The target is a Uma2 family endonuclease from Amycolatopsis.

Target sequence: MSVLEWPHHLLTLDDWANLPENPKVRIEVVEGVPSVSPRPMWFHLRSVTRLAFLLDEQLCPEMSAGAEAELLLCETPLTIRVPDVVVTSAEVAEANPARIAAADAALVIEVLSPGTKHVDEGAKLFEYADAGIEQYWIVDLDPPVSMIAYRLIDGDYENFGEYSGSVELEVAGVPVKFDLNSLIDPRAQR

Starting minibinder sequence: MSIKELRKEFEEKRAKMRKELQELYDKADELSSEEFAERLIEIPKTYMPENYESFYILLEILKKK

Modelled complex:
């Protein structure tokens, strides 16, 4: 008997819901095909936690930010990403959804790691734009910490800000302000 | 490259990948589950490797079921 059984079709949302969990990896689906990446290391994980927290606090009460939510970009062919941070309306967040629909995401943030840099700066740039997500931020933790902010203009992302320190901009009309270096600061040195 | 040039490249690679995936699914009944899974990994890696860089990890998951 084969140890390996895989559906002879593109993955559906029902298939996704029944995938076995594997704690060693993060699983996404792109164009009906699974995409597998390693779990993040501590500095990446901590930076994502810090970023989601500071945004969630500043966007309250209009919007909410969460880390590592399932983001449904397209059902057919199925595309589900798990971005580092997603921002959605308070109304959507308070419904306690299992996943966020692309139409409900105001902002997606990816924090680069060695394994994901060219995906975050490549295919995701078009996937998130095609899903209609208004803003896309890419954060690079390699010192000096930097960020590129994209906004959706006529179906494609345009760079509307590059930052290497203090960030001041709006998300869904709500102002946010933070220091990129705070994402990597050691706790003992602050 | 410009965003317009990058989008054109993305669309061309995606179209080629989708065509080969469709061909794979059209012959799925002729393949074992293992042969199908190997092609399912290989085709996206050929055209959009940046989306599928962890193919070794995926193969290990498929082999452990």

Every structure described here is a computer model of target and binder together, and every binding outcome is a prediction, not a measurement.

## Round 1: Positions 6, 11 and 36

The binder takes three replacements: Leu6Ile, Glu11Leu and Phe36Trp. Leu6 rests on target Phe126, Glu11 lies near the like-charged target Asp130, and Phe36 meets target Trp6 and His8. Do they compromise recognition?

Result: Yes, predicted recognition is compromised, so the starting design remains the parent sequence. The binder's Ile6 keeps its partner, Leu11 finds none, and Trp36 trades target Trp6 for His9. Removing a likely repulsion evidently isn't enough.

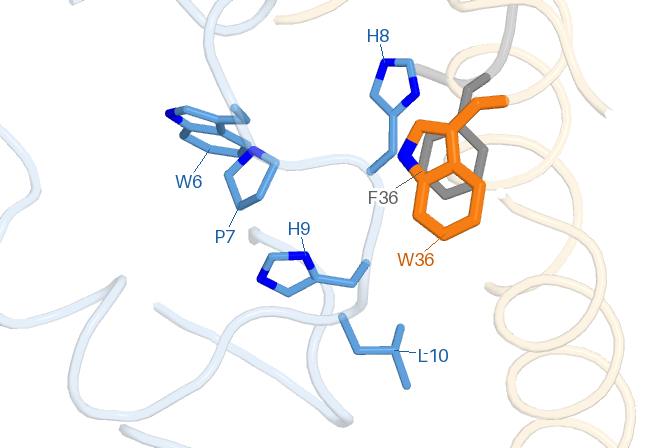
Phe36Trp beside target Trp6, His8 and His9, with the old side chain gray, the new one orange and target residues blue. The close-ups each come from a single predicted structure, whose polar contacts are dashed; some don't hold up in repeat predictions, and the text doesn't count them.

## Round 2: Positions 7, 44 and 51

Next come Arg7Glu, Pro44Ile and Asn51Phe. Arg7 lies against target Phe126 and forms salt bridges to Asp130 and Asp156. Pro44 touches target Val33, while Asn51 hydrogen-bonds to target Ser35, Arg81 and Glu127. How is the bound state affected?

Result: It is predicted to be greatly destabilised, with no reliable placement for the binder. Putting an acid beside two aspartates and removing a polar side chain are both plausible causes.

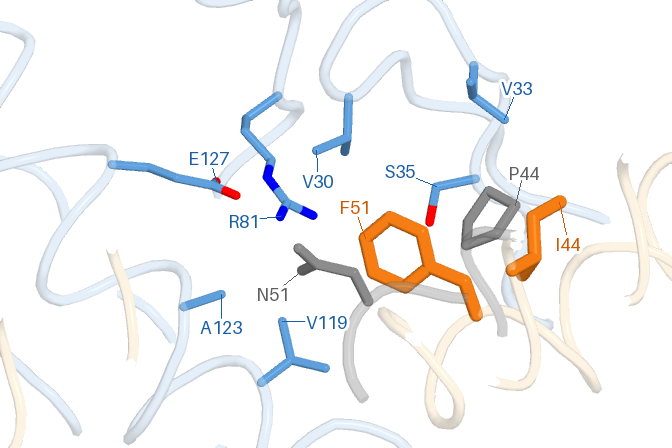
Asn51Phe and Pro44Ile laid onto the parent pose, near target Val33, Ser35, Arg81 and Glu127.

## Round 3: Positions 7, 28 and 58

Arg7Met replaces the salt-bridging arginine, alongside Ala28Gly and Leu58Gly. Ala28 contacts target His8, and Leu58 covers target Pro34 and Val36. Would this help or hurt the interaction?

Result: Hurt, badly, by prediction, and the binder's position is uncertain. Methionine cannot form salt bridges, and the glycines remove nonpolar surface and may loosen their helices.

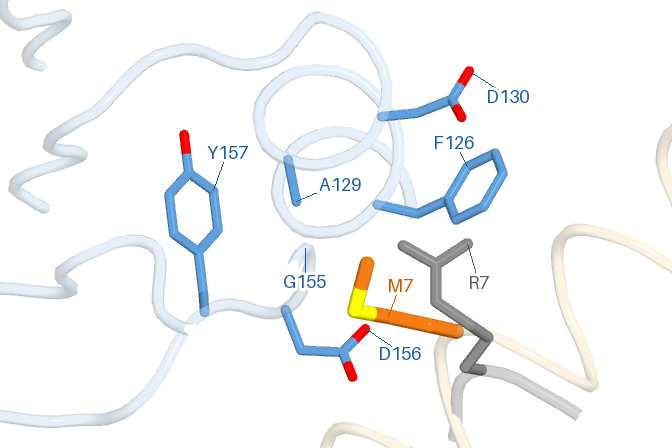
Arg7Met near target Phe126, Asp130 and Asp156.

## Round 4: Positions 3, 18 and 58

Ile3 touches target Leu125 and Asp156, Arg18 pairs with target Glu31, and Leu58 sits on target Pro34 and Val36. Do Ile3Lys, Arg18Tyr and Leu58Ile compromise recognition?

Result: Yes, modelled recognition suffers. Lys3 bridges to target Glu158, Tyr18 reaches target Leu10 and Pro77, and Ile58 adds target Trp6. However, target Glu31 loses both its salt bridge to position 18 and its contact with binder Met17, which may outweigh those gains.

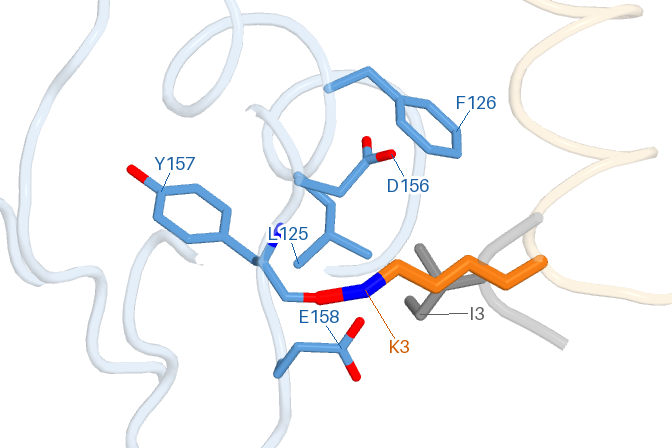
Ile3Lys near target Leu125, Asp156, Tyr157 and Glu158.

## Round 5: Positions 3, 40 and 62

The replacements are Ile3Leu, Leu40Met and Leu62Phe. Ile3 meets target Leu125 and Asp156. Both leucines touch target Trp6, and Leu40 also reaches target Val33. What is the impact on the bound state?

Result: It is essentially unaltered in the prediction, and the parent sequence stays. Met40 keeps both partners and Phe62 spreads across target Glu5, Trp6, Pro7, Leu19 and Pro34, while Leu3 only grazes the target. Extra contacts need not mean a better design.

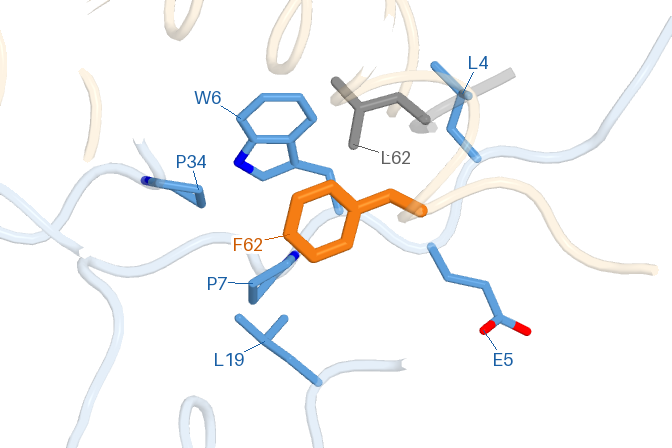
Leu62Phe among target Glu5, Trp6, Pro7, Leu19 and Pro34.

## Round 6: Positions 7, 10 and 50

Arg7Tyr replaces the partner of target Asp130 and Asp156. With it come Phe10Ala, whose ring rests on target Ala123 and Phe126, and Glu50His, at a contact with target Val119. Help or hurt?

Result: Hurt, with a large predicted loss and a shifted pose. Tyr7 touches target Ala123 and Phe126 but makes no salt bridges, and neither Ala10 nor His50 holds a contact. Alanine is probably too short to cover this patch.

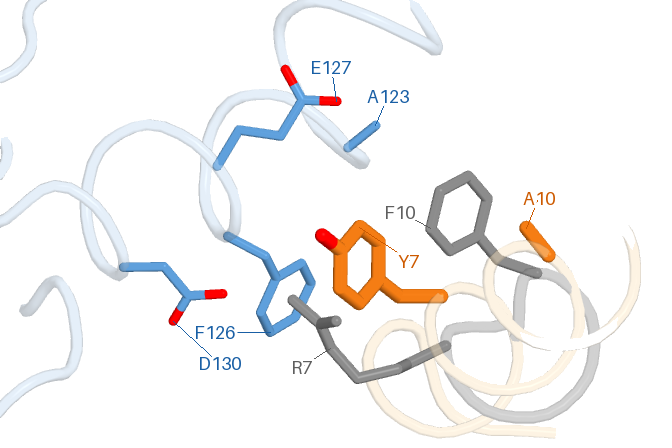
Arg7Tyr and Phe10Ala near target Ala123, Phe126 and Asp130, with the parent binder laid onto the new pose.

## Round 7: Positions 7, 34 and 53

Arg7Asp is joined by Glu34Gly and Glu53Ala. Arg7 has its two salt bridges, Glu34 has no stable partner, and Glu53 just brushes target Gly115. Is recognition compromised?

Result: Yes, severely, according to the model, which finds no dependable pose. Since the glutamates contribute so little contact, suspicion falls on an aspartate facing the target's own aspartates, though glycine could also weaken the second helix.

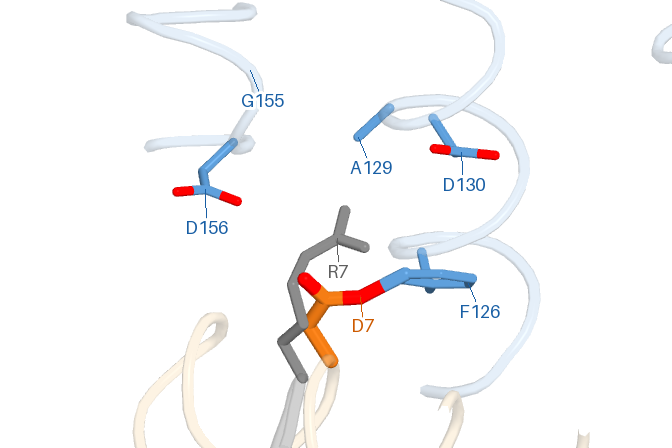
Arg7Asp near target Phe126, Asp130 and Asp156.

## Round 8: Positions 31, 51 and 54

Leu31 skims target His8, Asn51 hydrogen-bonds to target Ser35, Arg81 and Glu127, and Ser54 touches target Val36. How would you characterise the bound state after Leu31Val, Asn51Trp and Ser54Gln?

Result: It is predicted to be destabilised. Val31 loses touch, Gln54 moves to target Pro38, and Trp51 leans on target Val30 and Ala123. Nonpolar contact seems a poor exchange for the asparagine's hydrogen bonds.

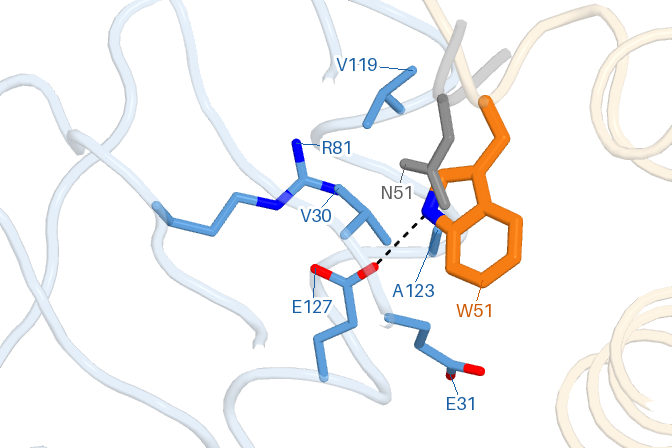
Asn51Trp near target Val30, Arg81, Ala123 and Glu127.

## Round 9: Positions 33, 36 and 62

Ser33 lightly touches target Leu4 and His8, Phe36 meets target Trp6 and His8, and Leu62 also contacts that tryptophan. Would Ser33Asn, Phe36His and Leu62Met help or hurt?

Result: Neither, really, in the prediction, so none is kept. Asn33 gains a hydrogen bond to target His8, His36 gives up target Trp6, and Met62 preserves the leucine's contact. The gain and loss may cancel.

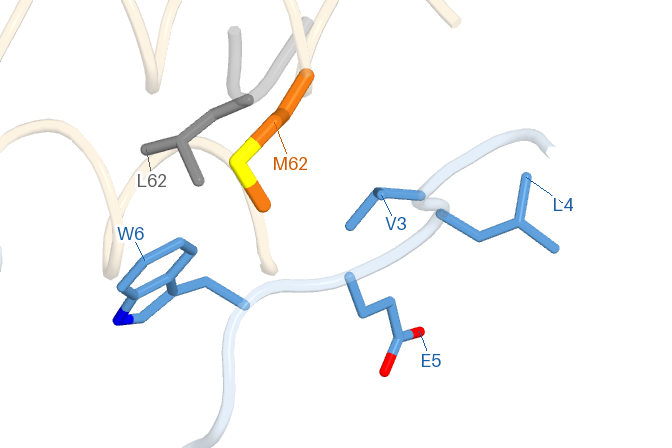
Leu62Met beside target Leu4, Glu5 and Trp6.

## Round 10: Positions 6, 11 and 53

This round combines Leu6Ile, Glu11Ile and Glu53Asp. The original residues respectively touch target Phe126, sit near target Asp130 and graze target Gly115. Does recognition suffer?

Result: Yes, predicted recognition declines. Ile6 still meets target Phe126, Ile11 and Asp53 hold nothing, and contacts with target Trp6, Val33 and Asp156 slip elsewhere. As in round 1, Leu6Ile plus a hydrophobic residue at 11 loses ground, and the local contacts don't explain why.

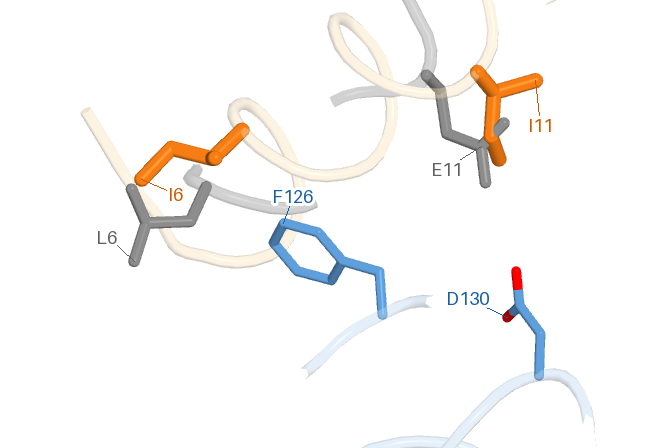
Leu6Ile and Glu11Ile near target Phe126 and Asp130.

## Round 11: Positions 7, 40 and 65

Arg7Ile comes with Leu40Phe and Lys65Gln. Arg7 bridges to the two target aspartates, Leu40 touches target Trp6 and Val33, and Lys65 brushes target Glu5. What happens to the bound state?

Result: It is strongly destabilised in the model, and the binder shifts. Ile7 keeps only target Phe126, Phe40 swaps target Val33 for His9, and Gln65 skims target Asn22. Nonpolar contact alone seems insufficient at position 7, although no round changes that position by itself.

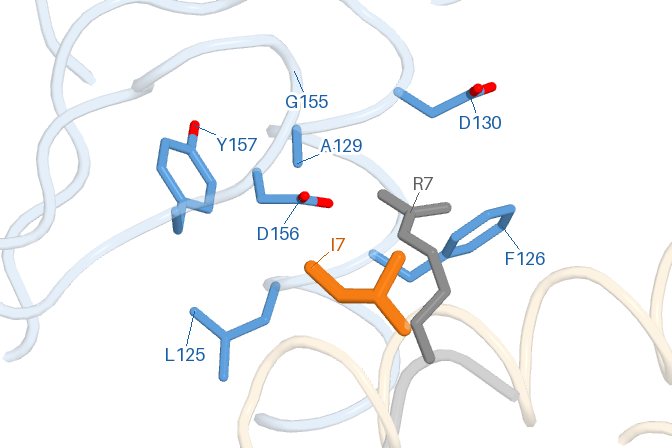
Arg7Ile near target Phe126, Asp130 and Asp156.

## Round 12: Positions 10, 31 and 61

Phe10 covers target Ala123 and Phe126. Leu31 is in faint contact with target His8, as is Ile61 with target Asn22, Val25, Ile27 and Val36. Would Phe10Gln, Leu31Ile and Ile61Glu help or hurt?

Result: Hurt, and the predicted loss is large. Gln10 retains only target Phe126, Ile31 has no partner, and Glu61 meets target Asn22. Two polar side chains now occupy largely nonpolar surroundings, a likely mismatch.

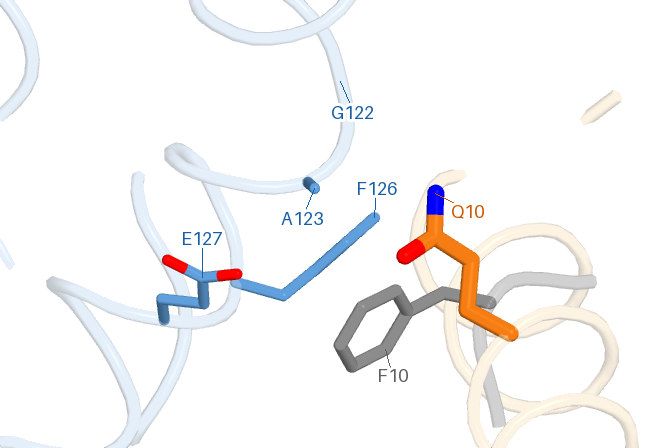
Phe10Gln near target Gly122, Ala123 and Phe126.

## Round 13: Positions 10, 14 and 55

The replacements are Phe10Ile, Arg14Asn and Phe55Tyr. Phe10 lies on target Ala123 and Phe126, Arg14 forms a salt bridge to target Glu31, and Phe55 has no consistent contact. Do they compromise recognition?

Result: No, predicted recognition improves, and all three enter the parent sequence. The pose shifts, with Ile10 adding target Gly122 and Asn14 only grazing target Val30. Tyr55 lies along target Pro34, Ser35 and Val36, hydrogen-bonding to the backbone of Pro34 and Val36. Its hydroxyl may anchor the binder to this strand, though the credit cannot be separated. Binder Arg7 releases target Asp156 but keeps Asp130.

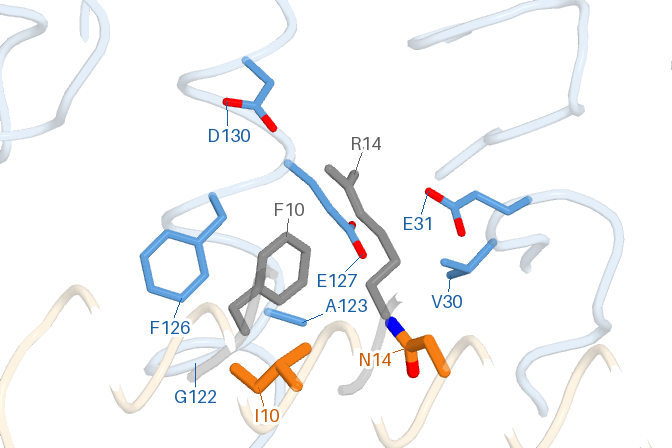
Phe10Ile and Arg14Asn near target Val30, Glu31, Gly122, Ala123 and Phe126.

## Round 14: Positions 25, 62 and 63

In the new parent, Tyr25 hydrogen-bonds to target Trp6 and lies against His8, His9 and Leu10. Leu62 touches target Trp6 and Pro20, and Lys63 meets target Ser2. How do Tyr25His, Leu62Ile and Lys63Trp affect the bound state?

Result: The model predicts severe destabilisation and cannot place the binder with confidence. Histidine may lack the tyrosine's reach, but either companion replacement could contribute.

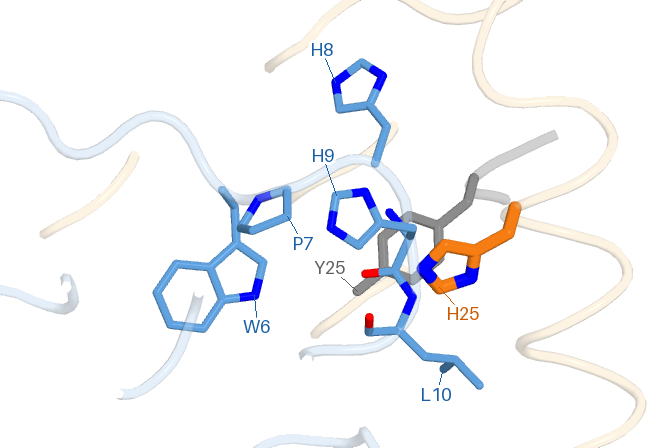
Tyr25His beside target Trp6, His8, His9 and Leu10.

## Round 15: Positions 55, 58 and 65

Tyr55 grips the target strand from Pro34 to Val36, Leu58 nestles among target Trp6, Val25, Ile27 and Val36, and Lys65 pairs with target Glu5. Would Tyr55Arg, Leu58Lys and Lys65Arg help or hurt?

Result: Hurt, by a wide predicted margin. The pose moves, and none of the new residues keeps a stable contact. Charges at 55 and 58 are probably too costly to bury against this hydrophobic surface.

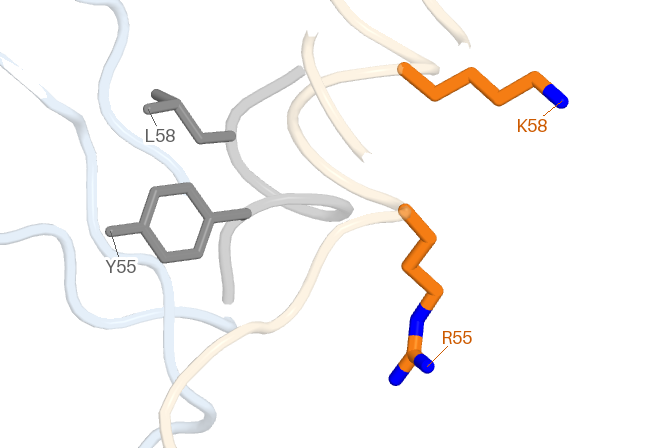
Leu58Lys and Tyr55Arg, with the parent binder laid onto the new pose and no target residues drawn.

## Round 16: Positions 48, 61 and 65

Met48 brushes target His118, Ile61 contacts target Asn22 and Lys24, and Lys65 bridges to target Glu5. Do Met48Ile, Ile61Leu and Lys65Arg compromise recognition?

Result: Yes, computed recognition weakens. Ile48 loses contact, Leu61 only skims its partners, and Arg65 drifts toward target Ser2 and Val3 without the salt bridge. Small losses may be adding up.

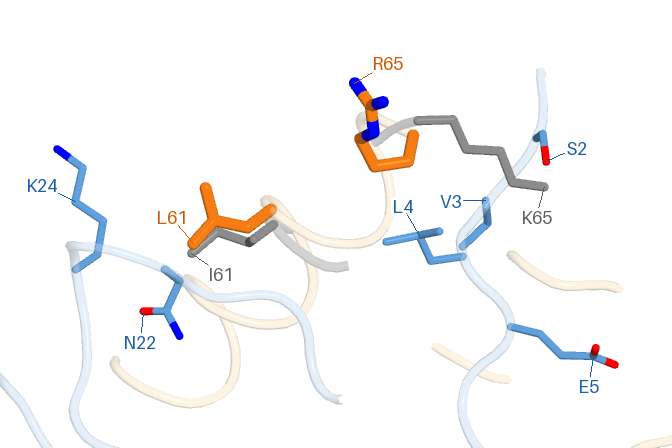
Lys65Arg and Ile61Leu near target Ser2, Glu5, Asn22 and Lys24.

## Round 17: Positions 33, 58 and 65

Ser33 hydrogen-bonds to the backbone of target Leu4, Leu58 touches target Trp6, Val25, Ile27 and Val36, and Lys65 pairs with target Glu5. What do Ser33Asn, Leu58Tyr and Lys65Arg do to the bound state?

Result: It is predicted to be stabilised, and all three are kept. Tyr58 retains the leucine's partners, adds target Pro20 and Asn22, and hydrogen-bonds to the Pro20 backbone. Asn33 and Arg65 hold no lasting contact, so the tyrosine is the likeliest contributor, though it is not tested alone.

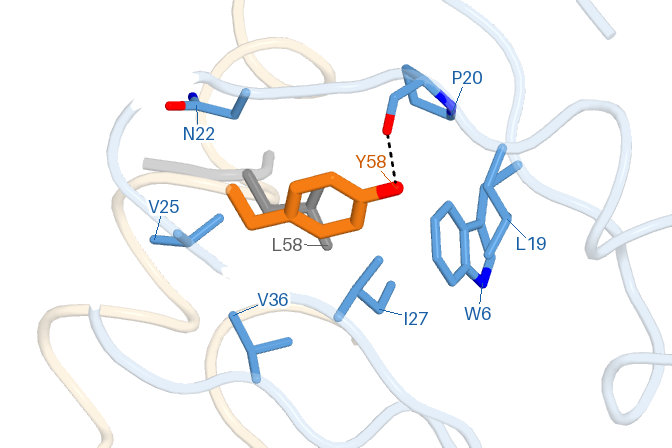
Leu58Tyr among target Trp6, Pro20, Asn22, Val25, Ile27 and Val36.

## What the target wants

The best design combines the replacements of rounds 13 and 17. Its modelled interface is confident, and its predicted binding is far better than the starting design's.

Final sequence: MSIKELRKEIEEKNAKMRKELQELYDKADELSNEEFAERLIEIPKTYMPENYESYYIYLEILKKR

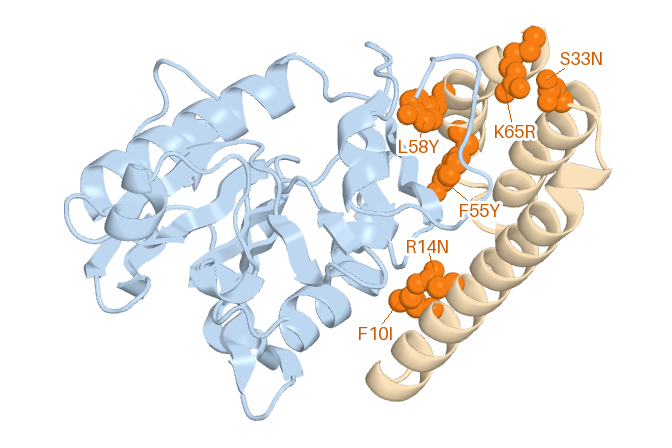
The final complex, with the target pale blue, the binder pale orange and side chains that differ from the start as orange spheres.

Replacements always come in groups, so preferences at single positions are inferences. On the binder's first helix, the predictions favor arginine at 7, pairing with target Asp130, and a substantial hydrophobic residue such as isoleucine at 10, beside target Phe126. They also favor keeping Arg18 opposite target Glu31, Tyr25 along target Trp6 to Leu10, and a small hydrogen-bonding residue at loop position 51.

On the third helix, they favor tyrosines at 55 and 58, whose rings cover nonpolar surface while their hydroxyls can reach the target's backbone. Hydrophobic residues at binder positions 36, 40, 59 and 62 surround target Trp6, with some room for variation.

The predictions argue against acidic or uncharged residues at 7, alanine or glutamine at 10, bulky aromatics at 51, glycine at 58, and charges at 55, 58 or 61.